The target is a SiaC family regulatory phosphoprotein domain-containing protein from the Bacteroidota/Chlorobiota group.

Target sequence: MEVIKIIGTDDTPSVTLDAQNEIFEISGRSLPEDVAAFYEPILDWLDRYAEEPNEKTVFNFKLVYFNTASSKLILDILLKLEEMHEDDKEILIRWHFPEDDEDMEEAGEEYADIVEVPFEQVSYSLD

Starting minibinder sequence: DEEEEEEDEDFAEAMRLLRKLKHGLADDAEIERLRRLAPILAETGDDYATRRLIRKIRRALEEAQ

A model of the two together, with the target as the first chain:
Amino acid sequence: MEVIKIIGTDDTPSVTLDAQNEIFEISGRSLPEDVAAFYEPILDWLDRYAEEPNEKTVFNFKLVYFNTASSKLILDILLKLEEMHEDDKEILIRWHFPEDDEDMEEAGEEYADIVEVPFEQVSYSLD
Amino acid sequence: DEEEEEEDEDFAEAMRLLRKLKHGLADDAEIERLRRLAPILAETGDDYATRRLIRKIRRALEEAQ
């Protein structure tokens, strides 16, 4: 599978999708001007990955902020991972949030309640 | 874009109500609101996340009967 590596900006997240090295990470801030265009290559990659996913996928979200438009595309990603889980692949979502960010912690809890895939909530210090 | 914001608000409400239903915390009015939201979402969006959310809503409503 090809590797996706997108360098983040102040308004768009960093993304690394590398199945061979088992790296699945989205981090930073998500406020793209065209949210559909930004996430399209990521969603397309996941559709191809889902044809022969790894036996285990640990997908990391390390977002410090995302807007409402991005929240729908984030759910899209999670639902594609859920479909792999429904097909008997091991999926773990690791939702990282800054320890003092109640909004990001709550966002992870809301997603974890909606999608039927294992979630791990991980706090971290911004120090 | 006001249309996208209105769709996002219905989407966000549907997620919150589905969460309440799955936890057994939704009252009759909230269940009825969720039942009405499913066709509204279907009319305003055909994207993957919206279609999957509608499926989850309908499944959860059937299980609550």

All structures and binding outcomes here rest on computed predictions, not on measurements.

The first variant combines F11Y, D47S, A49F and R52Y. Binder Phe11, in helix 1, packs on target Lys72 and Leu75, and binder Asp47, in a loop, forms a salt bridge with that lysine. In binder helix 3, Ala49 touches target Asp76, while Arg52 contacts target Leu79 and pairs with Glu82 and Glu83. Applied together, these substitutions yield a looser predicted binder, with no reliable model of the complex. Lost charge pairs and added bulk may both contribute. The starting design remains the parent, the best design so far and the basis for further substitutions.

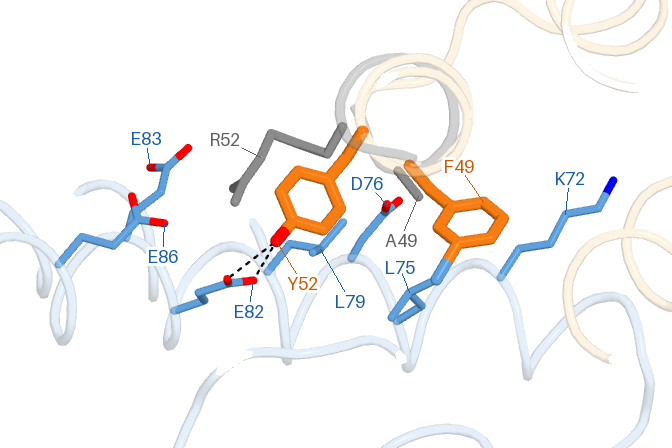
R52Y and A49F near target Asp76, Leu79, Glu82 and Glu83, with old side chains in gray, new ones in orange and target residues in blue. Throughout, dashed lines are the polar contacts of just the one model drawn; the text follows the consensus of the predictions, so the two can differ.

F11W alone enlarges the binder ring that lies against target Lys72 and Leu75. Scoring it suggests poorer binding, and the parent is retained. The binder can no longer be placed with confidence, perhaps because this site suits the shape of a phenyl ring too closely to accept an indole.

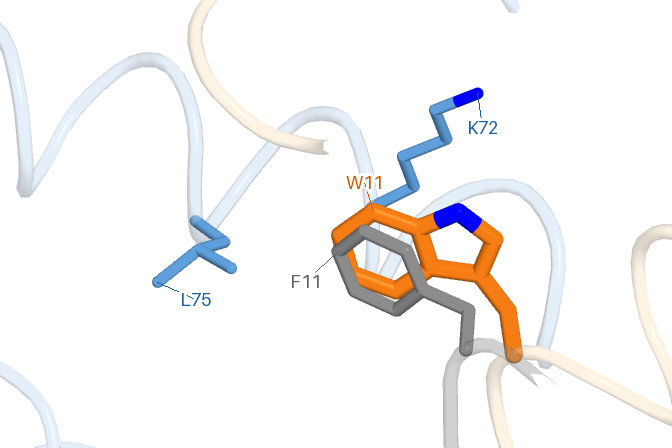
F11W beside target Lys72 and Leu75.

The next variant pairs D8E, at a helix 1 residue touching target Thr68, with R52Q, at the arginine bridging to target Glu82 and Glu83. Binding is expected to stay level with the parent, and neither substitution is kept. Binder Glu8 reaches target Ala69 as well as Thr68, while Gln52 retains only the packing on Leu79. Elsewhere, binder Met15 and Lys56 gain packing on target Ile114, and binder Tyr48 loses some contacts. The arginine's salt bridges appear dispensable, at least in this combination.

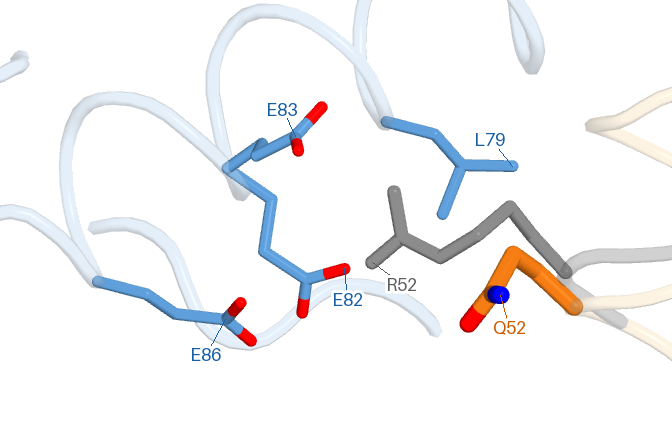
R52Q with target Leu79, Glu82, Glu83 and Glu86.

R52W replaces the same flexible arginine, which also hydrogen bonds to the backbone of target Leu79, with a large, rigid ring system. It yields a looser binder in the prediction and is set aside. No dependable pose emerges. Since the glutamine variant tolerates losing the charge, the bulk of tryptophan is the likelier difficulty.

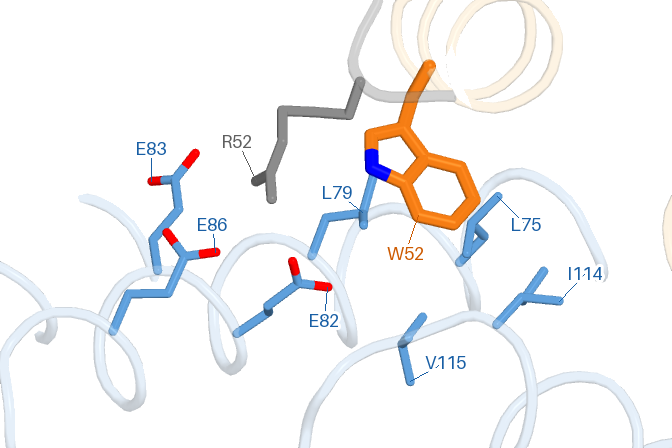
R52W among target Leu75, Leu79, Glu82, Glu83 and Ile114.

A49G removes the binder methyl group that rests on target Asp76. Scoring suggests unchanged binding, so the parent stands. The backbone of Gly49 now hydrogen bonds to Asp76, which may offset the lost packing and glycine's weak preference for helices.

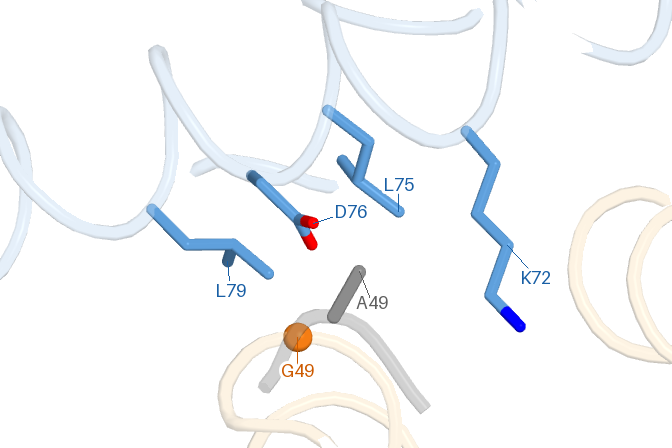
A49G near target Lys72, Leu75, Asp76 and Leu79.

D8N and D47H together replace two binder aspartates. Asp8 touches target Thr68, and Asp47 is attracted to target Lys72 but lies close to the like charge of Asp76. For this variant, binding is expected to match that of the parent, which stays in place. Binder Asn8 hydrogen bonds to Lys72, His47 packs on Lys72 and Asp76, and both His47 and the Ala49 backbone hydrogen bond to Asp76. These gains may simply balance the loss of the salt bridge and of the hydrogen bond from binder Thr50 to Lys72.

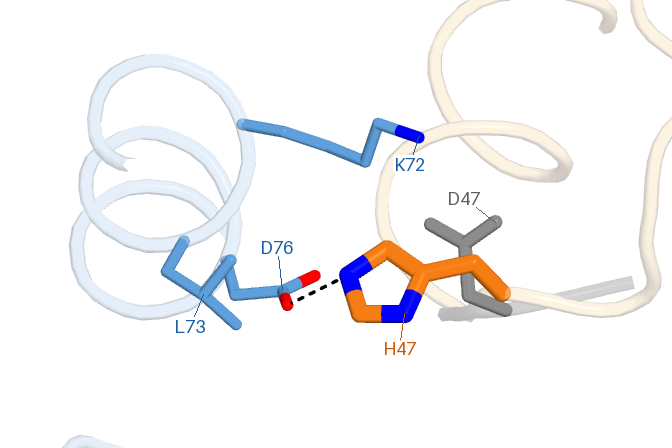
D47H with target Lys72, Leu73 and Asp76.

Another variant combines M15R with R52D. Binder Met15, in helix 1, packs on target Leu75 and Tyr111, while Arg52 faces target Glu82 and Glu83. The pair is predicted to yield a looser binder and is dropped. The complex is too uncertain to show contacts, but either change could be costly: one brings a charge to a hydrophobic patch, and the other points an acid toward acids.

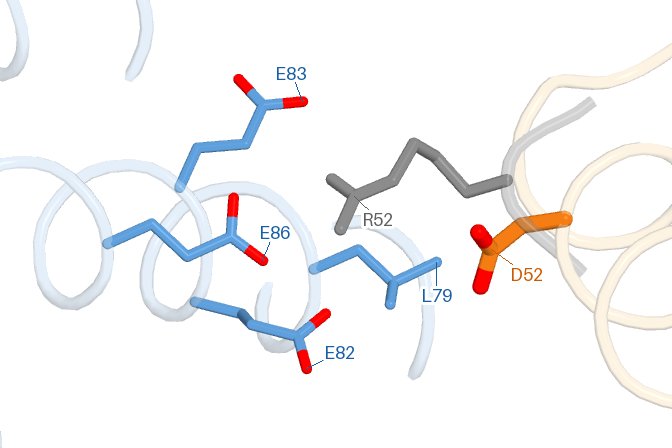
R52D facing target Leu79, Glu82, Glu83 and Glu86.

K22L alters a helix 1 lysine that only grazes target Asp113, Ile114 and Glu116. Scoring this substitution suggests better binding, and the variant becomes the parent. Binder Leu22 makes only glancing contact with Asp113 and Ile114, so the contacts do not explain the gain.

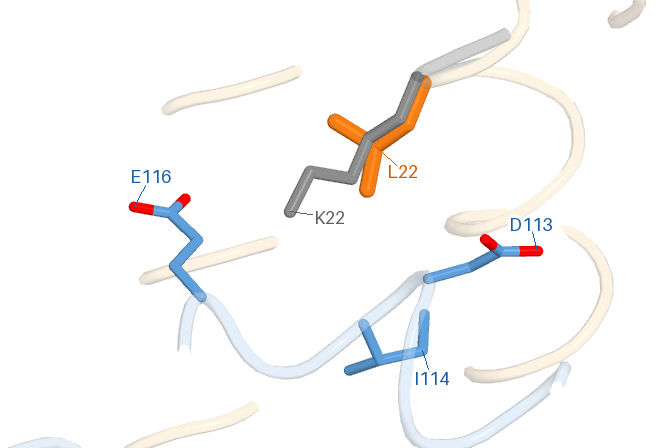
K22L near target Asp113, Ile114 and Glu116.

On this parent, F11Y adds a hydroxyl to the ring against target Lys72 and Leu75, and L22M replaces the leucine at the fringe of the interface. Binding is expected to decrease, so both are discarded. No trustworthy pose is found. Tyrosine at position 11 also occurs in the first variant, which casts suspicion on it, although neither variant tests it alone.

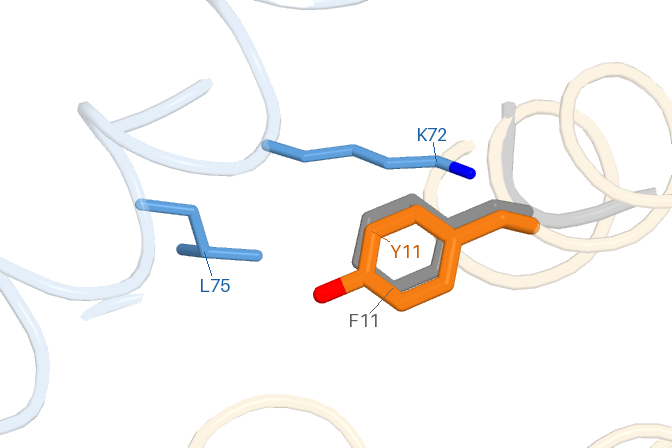
F11Y beside target Lys72 and Leu75.

M15A is next combined with Y48P. Binder Met15 rests on target Leu75 and Tyr111, and Tyr48, in helix 3, lies along target Asp76, Leu79, Lys80 and Glu83. These substitutions yield a far looser predicted binder and are not carried forward. The binding mode is unresolved. Shrinking both side chains probably removes much of the packing surface, and proline may also disturb the local backbone.

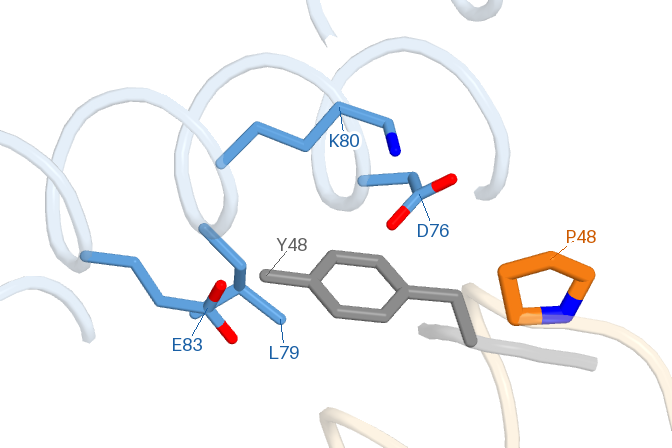
Y48P with target Asp76, Leu79, Lys80 and Glu83.

E7D shortens a helix 1 residue with no persistent target contact, and R52H replaces the arginine that, in this parent, touches target Leu79 and pairs with Glu82, Glu83 and Glu86. Scoring the pair suggests far better binding, and both pass into the new parent. Binder His52 still packs on Leu79 and now hydrogen bonds to the backbone of target Ile114, while Asp7 makes no lasting contact.

Helix 1 changes its contacts too. Binder Arg19 gains a salt bridge to target Glu109 and Asp8 reaches target Ala69, whereas Met15 leaves target Leu75, Leu18 leaves Ile114 and Arg19 stops packing on Asp113. A compact polar ring at position 52 may let the binder settle differently, making a bond that glutamine does not, without the bulk of tyrosine or tryptophan or the negative charge of aspartate. Histidine is thus the likelier contributor, though it is not tested apart from E7D.

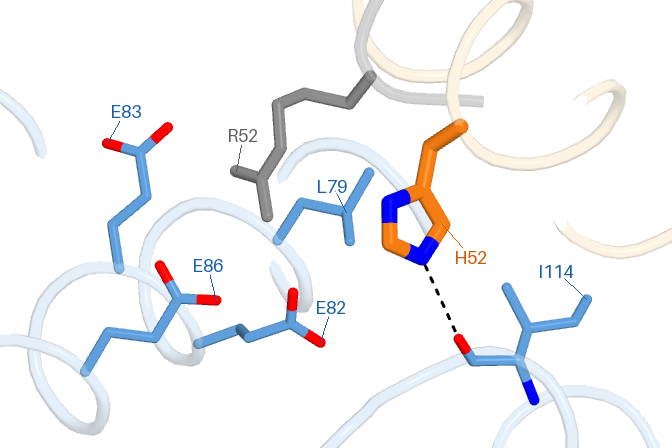
R52H with target Leu79, Glu82, Glu83, Glu86 and Ile114.

The following variant carries F11L, R19L, D47E and A49S. Binder Phe11 and Ala49 both touch target Leu75, Asp47 pairs with target Lys72, and Arg19 lies across target Glu106, Glu109 and Glu110. Binding is expected to fall far below that of the parent, which is kept. Without a credible pose, the cause is uncertain. Plausible costs include losing the aromatic ring and presenting leucine to a cluster of carboxylates.

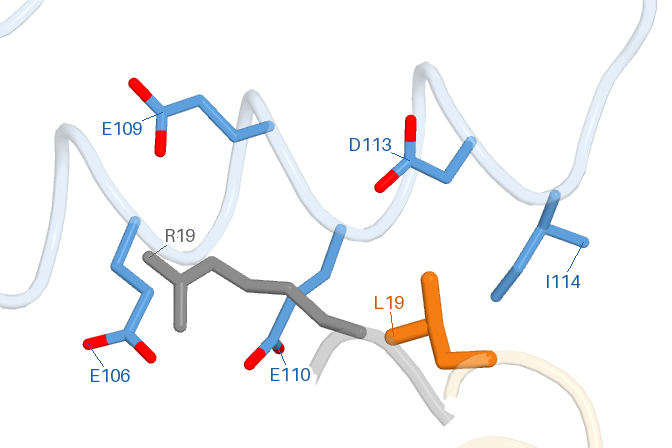
R19L near target Glu106, Glu109, Glu110 and Asp113.

D8N returns, now with A49P. In this parent, binder Asp8 touches target Thr68 and Ala69, and Ala49 touches target Leu75. The two substitutions yield a tighter predicted binder, which becomes the parent. Asn8 keeps the same partners, while Pro49 spreads across target Lys72, Leu75 and Asp76. Binder Phe11 also gains target Ser71, and binder Asp47 no longer sits close to the like charge of Asp76. Proline is often tolerated in the first turn of a helix, and here it probably adds rigid packing surface, although a contribution from Asn8 cannot be excluded.

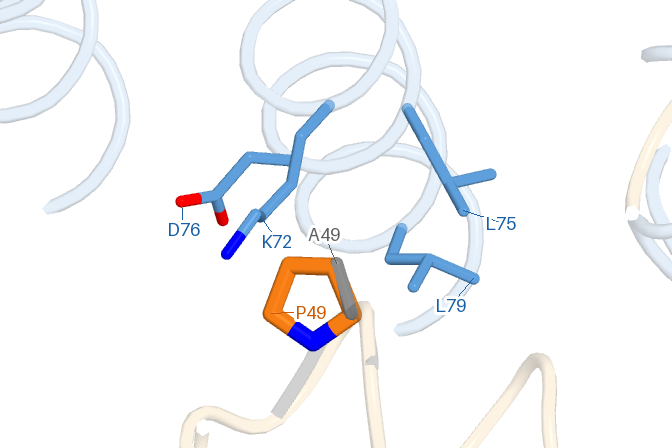
A49P against target Lys72, Leu75, Asp76 and Leu79.

E9Y changes a helix 1 residue that just brushes target Thr68, and Y48L changes the tyrosine that now packs only on target Leu79. Scoring them suggests poorer binding, and the parent is unchanged. Binder Tyr9 remains marginal and Leu48 still touches Leu79, so the contacts offer no clear explanation. Leucine may cover that surface less well than an aromatic ring.

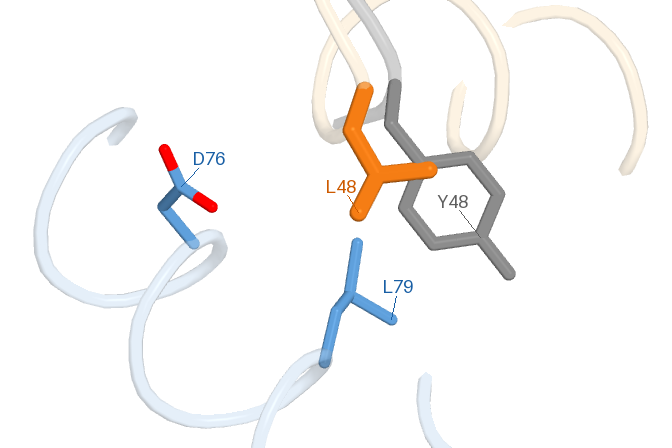
Y48L beside target Asp76 and Leu79.

F11Q and L53H both introduce polar side chains. Binder Phe11 lies against target Ser71, Lys72 and Leu75, and Leu53, in helix 3, packs on target Ile114. In this variant, binding is expected to decrease sharply, and neither substitution is adopted. The model gives no firm placement. Both changes likely weaken hydrophobic packing, and their separate costs are unknown.

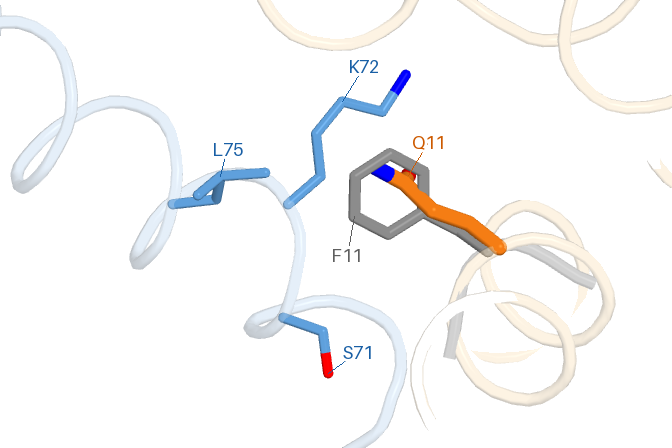
F11Q laid onto the parent's pose, with target Ser71, Lys72 and Leu75.

M15I, R16H, R19H and K20R all fall in binder helix 1. Met15 packs on target Tyr111 and Ile114, Arg16 touches target Glu110, Arg19 spans target Glu106, Glu109 and Glu110, and Lys20 has no stable partner. Together they are predicted to yield a tighter binder, and all are kept. Ile15 adds Glu110 to its packing partners, and His16 hydrogen bonds to that glutamate. His19 gives up the salt bridge to Glu109 but packs on Glu109 and Glu110 and hydrogen bonds to target Asp113, while Arg20 has no steady contact. Shorter, less flexible side chains may fit this surface more closely, though no single substitution can be credited.

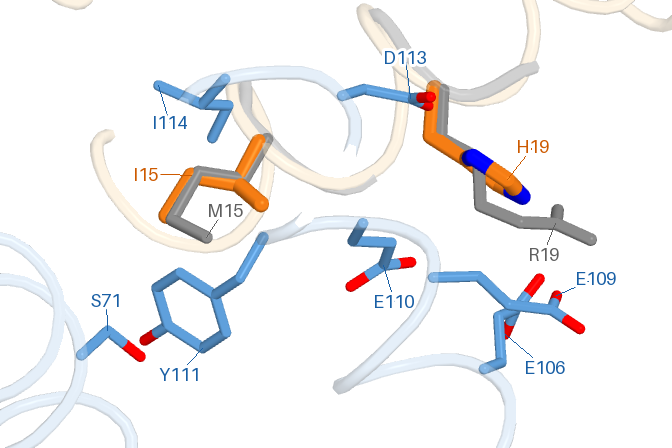
R19H and M15I with target Glu109, Glu110, Tyr111, Asp113 and Ile114.

This variant is the best overall, with a confidently modelled interface and far better predicted binding than the starting design. It carries E7D, D8N, M15I, R16H, R19H, K20R, K22L, A49P and R52H.

Final sequence: DEEEEEDNEDFAEAIHLLHRLLHGLADDAEIERLRRLAPILAETGDDYPTRHLIRKIRRALEEAQ

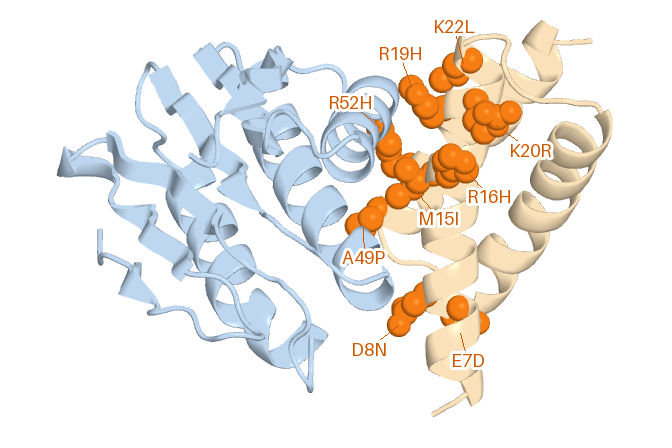
The final complex, with the target in pale blue, the binder in pale orange and side chains that differ from the start as orange spheres.

Against this target, the predictions favor nonpolar packing bordered by compact hydrogen-bonding groups. On binder helix 1, they favor phenylalanine at position 11 against target Ser71, Lys72 and Leu75, and a hydrophobic residue such as isoleucine at 15 against Tyr111 and Ile114. Histidines at 16, 19 and 23 suit the acidic edge formed by target Glu109, Glu110 and Asp113, and leucine is preferred to lysine at 22.

In and just before binder helix 3, the favored design has Tyr48 on target Leu79, Pro49 across Lys72, Leu75 and Asp76, and His52 reaching from Leu79 to the Ile114 backbone. Binder Asp47 and Thr50 hold target Lys72, and binder Lys56 pairs with target Glu116.

The predictions disfavor every variant that replaces Phe11 or Tyr48, puts arginine or alanine at 15, leucine at 19 or histidine at 53, or places a bulky aromatic or an acid at 52. Of these, only F11W and R52W are tested alone. Although the target surface is acidic, predicted binding improves in variants that trade arginine salt bridges for histidine contacts, which suggests that close fit matters more here than the number of charge pairs.